# Changing a minibinder against protein-L-isoaspartate(D-aspartate) O-methyltransferase

The target was a eukaryotic protein-L-isoaspartate(D-aspartate) O-methyltransferase.

Target sequence: MLAAPARAMALLFMPQTAMMWTSSGHSNSALVDNLIRDQVVKDARVASAMRAVDRADFCPPGGRPYDDSPMPIGYGQTISAPHMHAHALELLKEHLKPGSKVLDVGVGSGILAAMMAHMVGEHGKVVSIDFPELVSLAERNLLKSCAQQLGGPSPTIQLHAADGWRGVPDEAPFAAIHVGAAAASVPQALLDQLEPGGRMLIPVGPEGGAQALCVVDKSRDGTVTQTAQMSVRFVPLVRTAGGA

Starting binder sequence: SVEGFFDDEFDDFVEKFLEKVKEITDDELDDLVEDFIEKFLEKFKDRLEGLNAMFYKSDDYLMIVLVKKN

Here is the predicted structure of the unmutated complex.
């Protein structure tokens, strides 16, 4: 259960993000144009990956898939806002080169797996893991427009139904690891599966509390550093005055 | 810094806001949240150096996201 943020529903706040999400495009390409305009997307390969993967294929019908906001996808989970996918891809881009092997812990809707598969190309590999029901959801979504990445004798995207916190040791090591759900601390199993020179992107902190999106770098000599890139806090708006 | 920003000082600041939230109707919530954001940005101005602050509001939550500037 690893789409961010797990078990929490959040909406973009109008004043700070009004120029981004109230002007959300009527198409996937328009959404990416807006992310580029706002300098959330800077790298050409990131832009190409986000254009190639139509967000509407990964969202429930009847919503607003091109708003820059998270959306519910069932199973108590969400698809992250487009700007969060962009941040993740920008932070990982030097570890998502053609031919790279990536671990995707918490495949969720499947959208980020598809974007990373685009970046690593047909000779790369995205190894994705989640609970069985989310793996099934991701597969259904991917089949809408990304079937080639699941098919053939050597599929670029491999889906695993298992406990994501254990990683996929048989497929290790990974140049990049993306974790879509918060952990209290960085799991040792995932660190062990990160190759020397690799990068992990992982939210660290308690569920429902303050969380930091951390970059974890393993140097060629095995030294591990952890740097917070983004912090998130939920503030409940509990009202008791007469009438909702 | 981004790491450790949401500390006891921030929690104390939020407690004052939450007491006001308990006292209002839904019609007043947007204005109160806007006032909170303005006061937050001013009070923590020095600590926010080098950060972008983003705010997401639903009927039930205010989500504060702090991101390093590029």
């Amino acid at each position: 259960m690893l789409a961010a943020p797990a078990r929490a529903m959040a909406l973009l706040f109008m004043p700070q993000t009004a120029m981004m999400w109230t002007s959300s495009g009527h198409s996937n390409s328009a959404l990416v144009d807006n992310l580029i305009r706002d300098q959330v997307v800077k790298d050409a390969r990131v832009a190409s990956a986000m254009r190639a993967v139509d967000r509407a294929d990964f969202c429930p019908p009847g919503g607003r898939p091109y708003d820059d906001s998270p959306m519910p996808i069932g199973y108590g989970q969400t698809i992250s806002a487009p700007h969060m996918h962009a941040h993740a891809l920008e932070l990982l881009k030097e570890h998502l080169k053609p031919g790279s092997k990536v671990l995707d812990v918490g495949v969720g809707s499947g959208i980020l797996a598809a974007m990373m598969a685009h970046m690593v190309g047909e000779h790369g590999k995205v190894v994705s893991i989640d609970f069985p029901e989310l793996v099934s959801l991701a597969e259904r979504n991917l089949l809408k427009s990304c079937a080639q990445q699941l098919g053939g004798p050597s599929p670029t995207i491999q889906l695993h139904a298992a406990d994501g916190w254990r990683g996929v040791p048989d497929e290790a090591p990974f140049a990049a690891i993306h974790v879509g759900a918060a952990a209290a601390s960085v799991p040792q199993a995932l660190l062990d599966q990160l190759e020397p020179g690799g990068r992990m992107l992982i939210p660290v902190g308690p569920e429902g509390g303050a969380q930091a999106l951390c970059v974890v770098d393993k140097s060629r000599d095995g030294t591990v550093t952890q740097t917070a890139q983004m912090s998130v806090r939920f503030v409940p708006l509990v009202r008791t005055a007469g009438g909702a | 810094s981004v790491e450790g920003f949401f500390d006891d000082e921030f929690d104390d600041f939020v407690e004052k806001f939450l007491e006001k939230v308990k006292e209002i109707t839904d019609d007043e919530l947007d204005d109160l949240v806007e006032d909170f954001i303005e006061k937050f940005l001013e009070k923590f101005k020095d600590r926010l150096e080098g950060l972008n602050a983003m705010f997401y509001k639903s009927d039930d939550y205010l989500m504060i996201v702090l991101v390093k500037k590029n």

All structures and binding outcomes here were computed predictions, and none was measured experimentally.

## Trial 1: M54Y

Met54, in the binder's first strand, had no stable contact with the target. The prediction was that M54Y left binding essentially unchanged, so the starting design remained the parent sequence. The tyrosine only grazed target Leu12 and Met14, apparently finding little surface for its ring in this pose.

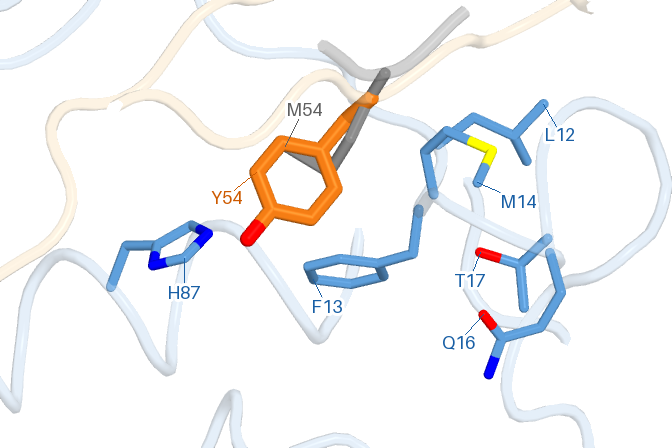
M54Y, with the old side chain in gray, the new one in orange, and target residues including Leu12, Met14 and His87 in blue. In every panel, a dashed line is a polar contact in that particular model; the text follows the consensus of the predictions, so the two can differ.

## Trial 2: R47K

Arg47, in the binder's second helix, made no lasting target contact. Relative to the parent sequence, R47K was predicted to bind about equally well, and it was not kept. Lysine preserved the positive charge and also stayed off the target, which probably explained the tolerance.

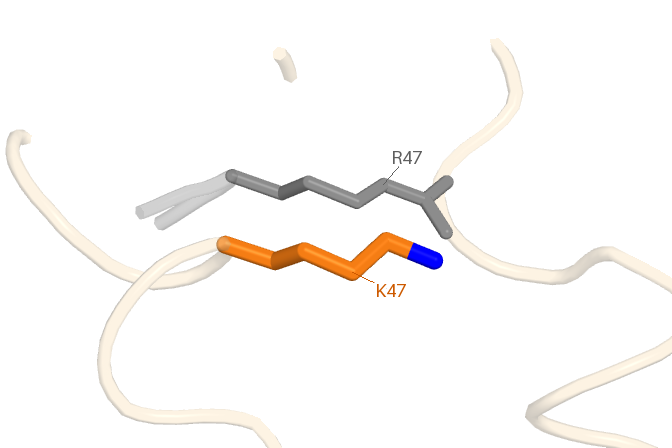
R47K, with no target residue near enough to show.

## Trial 3: V2T/D59Y/I64W

Binder Val2 rested against target Met230 and Ser231, while loop residue Asp59 had a backbone hydrogen bond with target Arg239. Ile64, in the binder's second strand, paired backbones with target Arg233.

Given V2T/D59Y/I64W, the variant was expected to fall far short of the parent sequence in binding and was discarded. It could not be placed reliably on the target. A bulky tryptophan may have disturbed the strand pairing, but no change was tested alone.

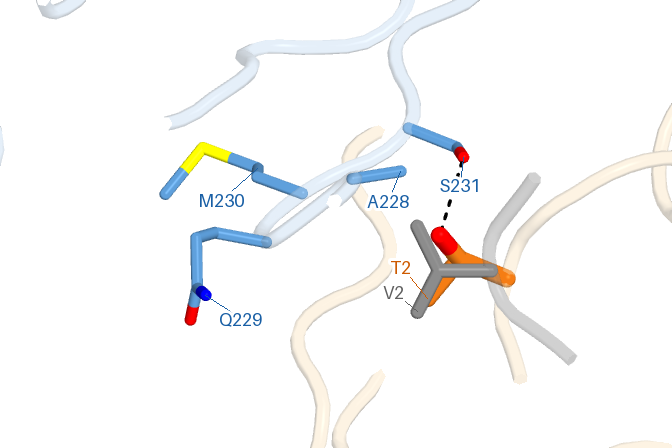
V2T beside target Ala228, Gln229, Met230 and Ser231.

## Trial 4: D26S/D60S/L62Y

Binder Asp26, in the second helix, formed a salt bridge with target Arg239. Binder Asp60 and Leu62 paired backbones with target Leu237 and Val235, respectively, and Leu62 also leaned on Leu237.

When modeled, D26S/D60S/L62Y appeared to impair binding severely and was dropped. No dependable pose emerged. Removing the salt bridge and crowding the paired strands were both plausible causes.

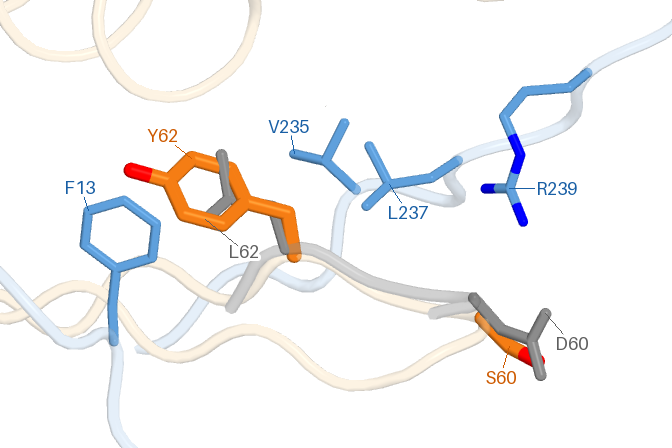
L62Y and D60S, overlaid on the parent's pose, near target Val235, Leu237 and Arg239.

## Trial 5: V21E/M54R/V65K

Val21, in the binder's first helix, touched target Leu237 and Arg239, and Val65, in its second strand, lay against target Met230 and Val232. Binder Met54 had no regular partner.

With V21E/M54R/V65K, binding dropped sharply, per the model, and the parent sequence stood. The pose was too uncertain to read contacts from. Charged groups are costly to bury, so replacing two interface valines with them may have been responsible.

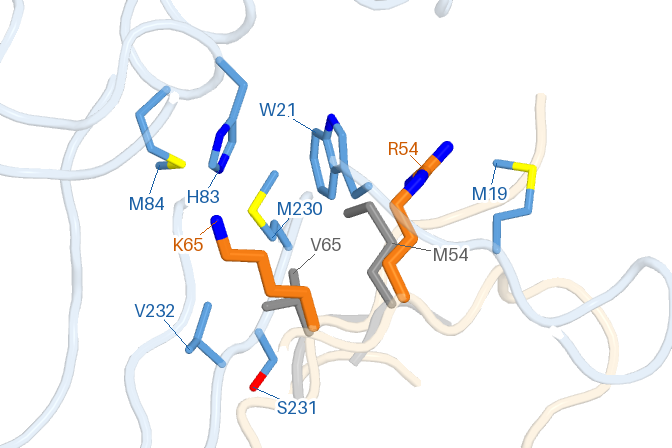
V65K and M54R with target residues including His83, Met230 and Val232.

## Trial 6: L18I/E23W/F55D

In the binder's first helix, Leu18 contacted target Val235 and Glu23 had no steady partner. Phe55, in its first strand, paired backbones with target Phe13.

The prediction was that L18I/E23W/F55D greatly weakened binding, and it was set aside. No trustworthy placement was found. One possible cause was the exchange of an aromatic ring for aspartate, which is charged and poorly suited to strands.

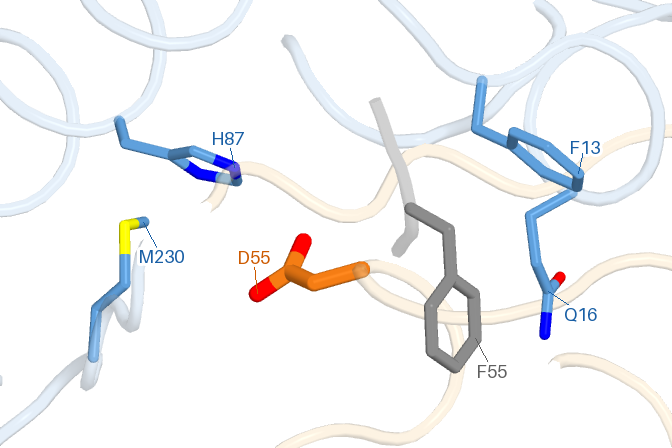
F55D, overlaid on the parent's pose, near target Phe13, Gln16, His87 and Met230.

## Trial 7: S58T/Y61G/M63E

Binder Ser58, in the first strand, grazed target Leu237. In the second strand, Tyr61 brushed target Val235 through Leu237, and Met63 sat against target Val232 and Phe234.

Relative to the parent sequence, S58T/Y61G/M63E was predicted to bind far better, and it became the new parent. The pose shifted. Glu63 kept the Val232 contact and hydrogen-bonded to target His83, while binder Tyr56 gained packing against target Trp21. Thr58 and Gly61 touched the target only lightly.

Glutamate may have suited this site because its carbon stem could lie on valine while its carboxylate met histidine. Removing the large ring at position 61 may also have let the binder settle differently. The trial did not separate these contributions.

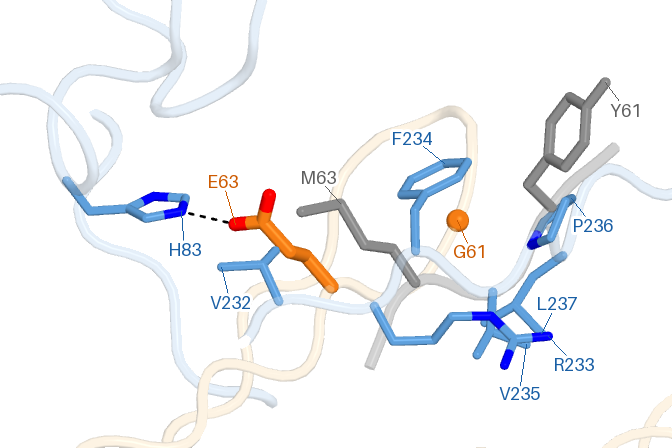
M63E and Y61G beside target His83 and Val232 through Leu237.

## Trial 8: E38S/D59W/L62I

In the new parent, second-helix Glu38 had no stable target contact, Asp59 grazed target Arg64, and Leu62 paired backbones with target Val235.

Given E38S/D59W/L62I, the variant was expected to fall short of the parent sequence in binding and was not kept. Ile62 retained the pairing and contacted target Leu237, but Trp59 found no partner, and binder Leu18 lost its packing against Val235. That loss, or removing a negative charge near Arg64, may have outweighed the gain.

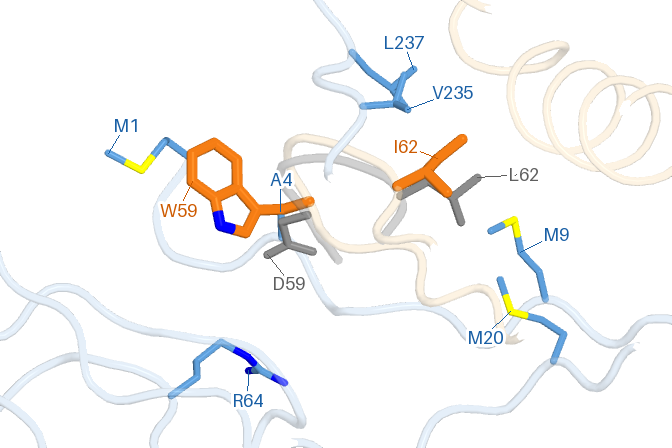
L62I and D59W with target residues including Arg64, Val235 and Leu237.

## Trial 9: F55M/D59Y/G61S

These binder residues had only glancing contacts: Phe55 with target Trp21, Asp59 with target Arg64, and Gly61 with target Phe234 through Leu237.

As modeled, F55M/D59Y/G61S appeared to impair binding greatly and was rejected. Met55 brushed target Thr17, Tyr59 had no steady partner, and Ser61 kept glycine's light contacts. Elsewhere, binder Tyr56 lost its packing against Trp21, amid other losses and gains. These mixed shifts did not explain so large a decline.

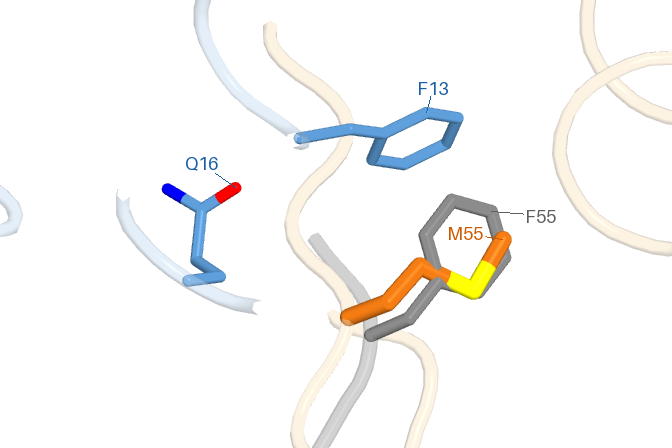
F55M near target Phe13 and Gln16.

## Trial 10: M54Y

In the parent sequence from trial 7, binder Met54 lay against target His87. M54Y was tried on this background; binding rose, per the model, and the variant became the parent sequence.

Tyr54 kept the His87 contact and also reached target Val40, while binder Val33, Ile37 and Lys57 all gained contact with target Trp21. The broad ring probably bridged a surface that methionine only partly covered. The same change had been neutral in trial 1, suggesting that its value depended on the shifted pose.

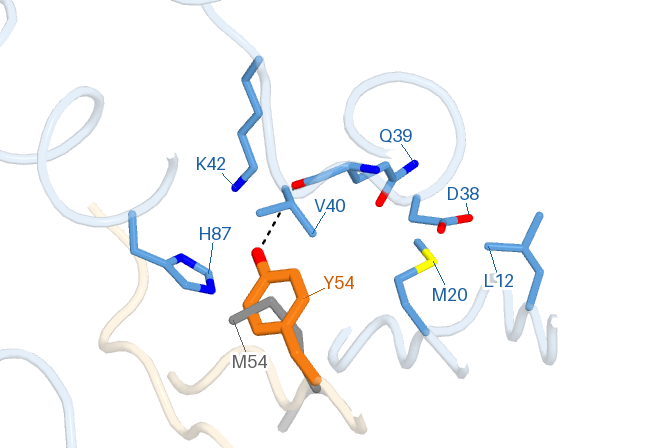
M54Y among target residues including Gln39, Val40 and His87.

## Trial 11: F55W

Binder Phe55 now rested on target Met19 and paired backbones with target Met20 and Trp21. The prediction was that F55W weakened binding substantially, so phenylalanine stayed.

The pose moved, Trp55 merely skimmed those residues, and binder Val33 and Ile37 lost their packing against Trp21. This single change suggested that aromatic character was not enough: the larger ring probably did not fit.

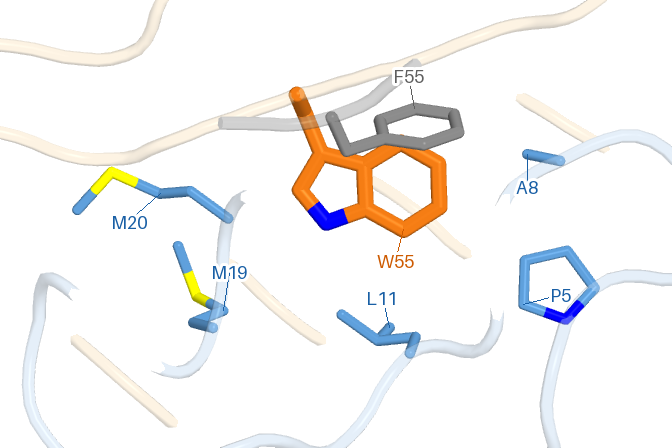
F55W with target residues including Leu11, Met19 and Met20.

## Trial 12: I24V

Ile24, in the loop between the binder's helices, had a backbone hydrogen bond to target Arg239. Relative to the parent sequence, I24V was predicted to bind about the same and was not adopted. Valine kept the bond, consistent with a contact that did not need isoleucine's extra carbon.

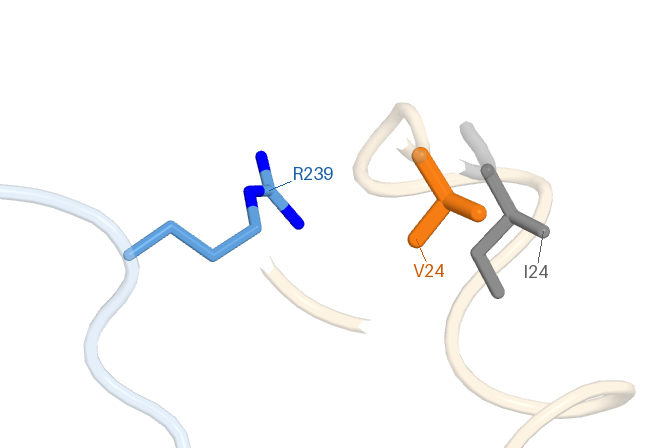
I24V beside target Arg239.

## Trial 13: L18V/I24Y/F55L

Binder Leu18 contacted target Val235, Ile24 bonded to target Arg239, and Phe55 engaged target Met19 through Trp21. Given L18V/I24Y/F55L, the variant was expected to bind less well than the parent sequence, which was retained.

The shorter Val18 only grazed Val235, and Tyr24 lost the Arg239 bond. Leu55 kept the Met20 backbone bond but lost both the Trp21 bond and the Met19 packing. Any of these thinner contacts could have contributed.

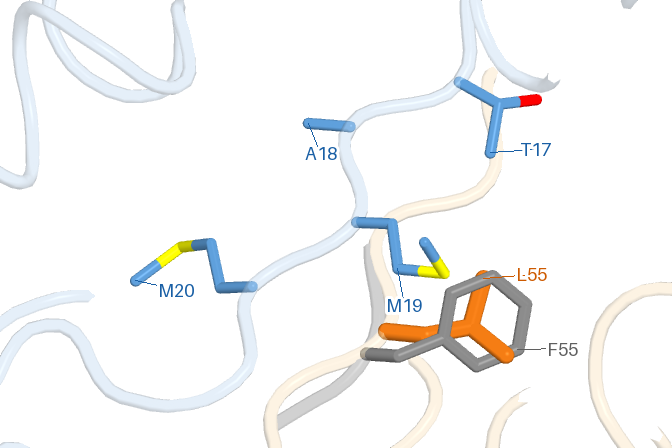
F55L beside target Thr17, Ala18, Met19 and Met20.

## Trial 14: L51N

Leu51, in the binder's first strand, lightly touched target Thr17. In the model, L51N appeared to impair binding, so leucine stayed.

Asn51 made the same light contact, but binder Ile37 lost its packing against target Trp21. The local contacts offered no explanation, although polar asparagine may have supported the strand less well.

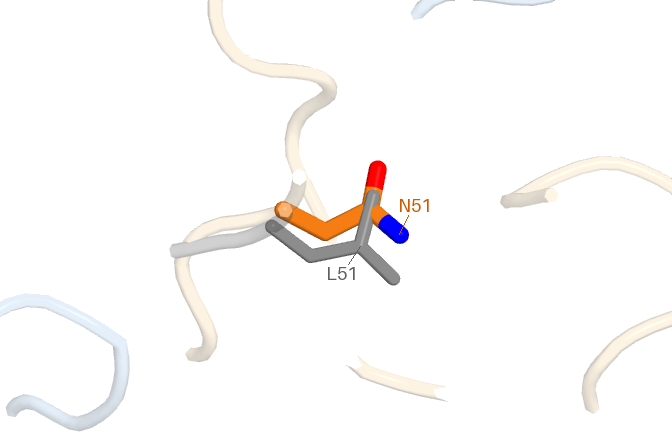
L51N, with no target residue within drawing range.

## Trial 15: A53V

Binder Ala53, also in the first strand, skimmed target Thr17 through Met19. A53V was tried; binding held roughly steady, per the model, and the change was not kept.

Val53 formed backbone hydrogen bonds with target Gln16 and Ala18, while target Trp21 lost its bond to binder Phe55 and its packing against binder Ile37. Gains and losses along this target loop may have canceled.

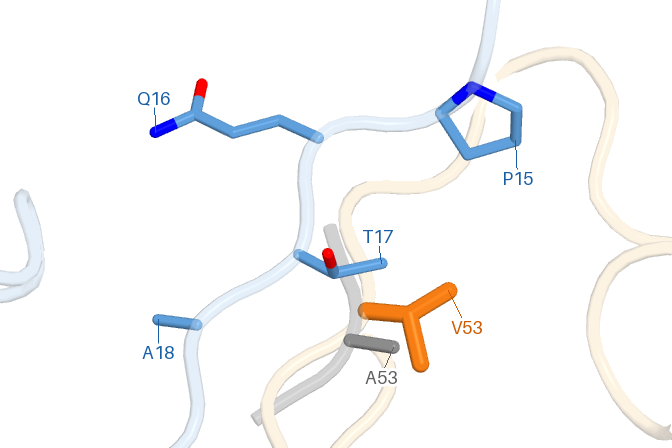
A53V alongside target Pro15 through Ala18.

## Trial 16: D11T/D30E/G61A

Binder Asp11, in the first helix, formed a salt bridge with target Arg233. Binder Asp30 grazed target Trp21, and Gly61 brushed target Phe234 through Leu237.

The prediction was that D11T/D30E/G61A left binding about unchanged, and the parent sequence stood. Thr11 gave up the salt bridge, while Glu30 and Ala61 made only light contacts. A new salt bridge between binder Asp31 and target Arg7 may have compensated.

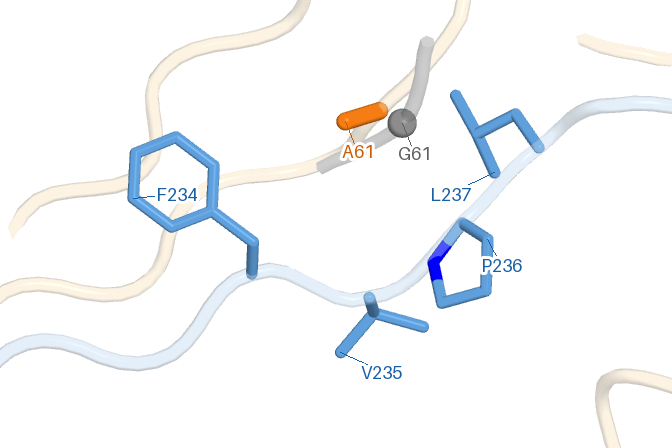
G61A beside target Phe234 through Leu237.

## Trial 17: D30G

Asp30, in the binder's second helix, had only marginal contact with target Trp21. Relative to the parent sequence, D30G was predicted to bind similarly and was not carried forward. Gly30 still grazed Trp21, although binder Ile37 lost its packing there. The acidic side chain probably contributed little.

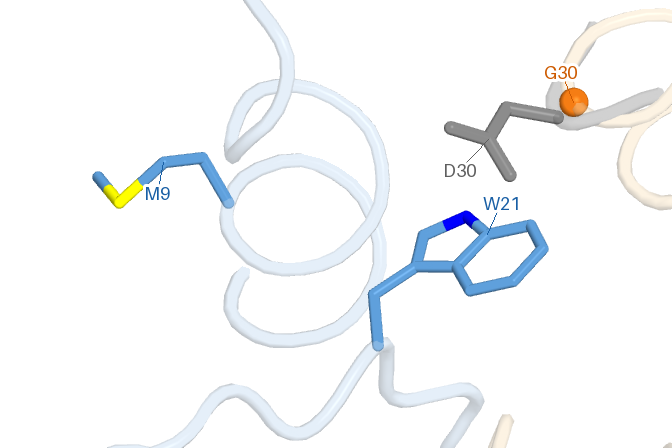
D30G near target Met9 and Trp21.

## The design carrying M54Y/S58T/Y61G/M63E

The best design overall came from trial 10 and was predicted to bind far better than the starting design, with a confidently modeled interface.

Final binder sequence: SVEGFFDDEFDDFVEKFLEKVKEITDDELDDLVEDFIEKFLEKFKDRLEGLNAYFYKTDDGLEIVLVKKN

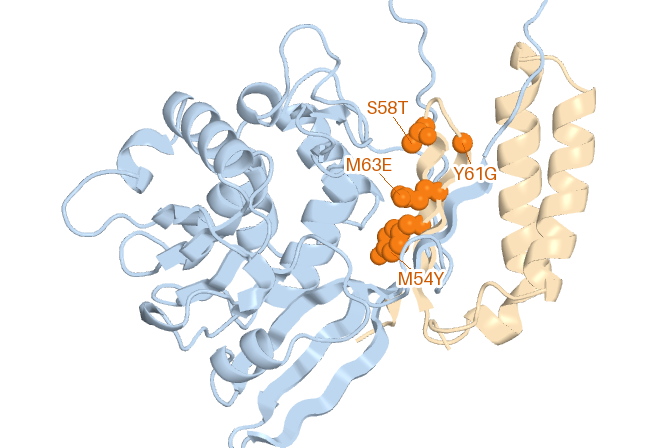
The whole final complex, with the target in pale blue, the binder in pale orange, and side chains that differ from the start as orange spheres.

## What this target wanted from a binder

The predictions favored a binder whose residues 60, 62, 64, 66 and 68 paired backbones with target Gln229 through Leu237. Nonpolar binder residues, including Phe6, Val14, Phe17, Leu18, Val65 and Val67, covered that stretch. Acidic binder residues 11, 26 and 59 met target Arg233, Arg239 and Arg64, respectively, although Asp11 was replaceable in one combination.

At binder position 54, the predictions favored tyrosine once it could reach target Val40 and His87. Glutamate at 63, bonded to target His83, was favored together with Thr58 and Gly61. Phenylalanine suited position 55, engaging target Met19 through Trp21 alongside binder Val33, Ile37 and Lys57.

The predictions argued most directly against tryptophan at 55 and asparagine at 51. Other replacements of Phe55, charges at 21 and 65, and large aromatics at 59, 62 or 64 also accompanied weaker predicted binding, but only in combinations, so their individual costs remained uncertain.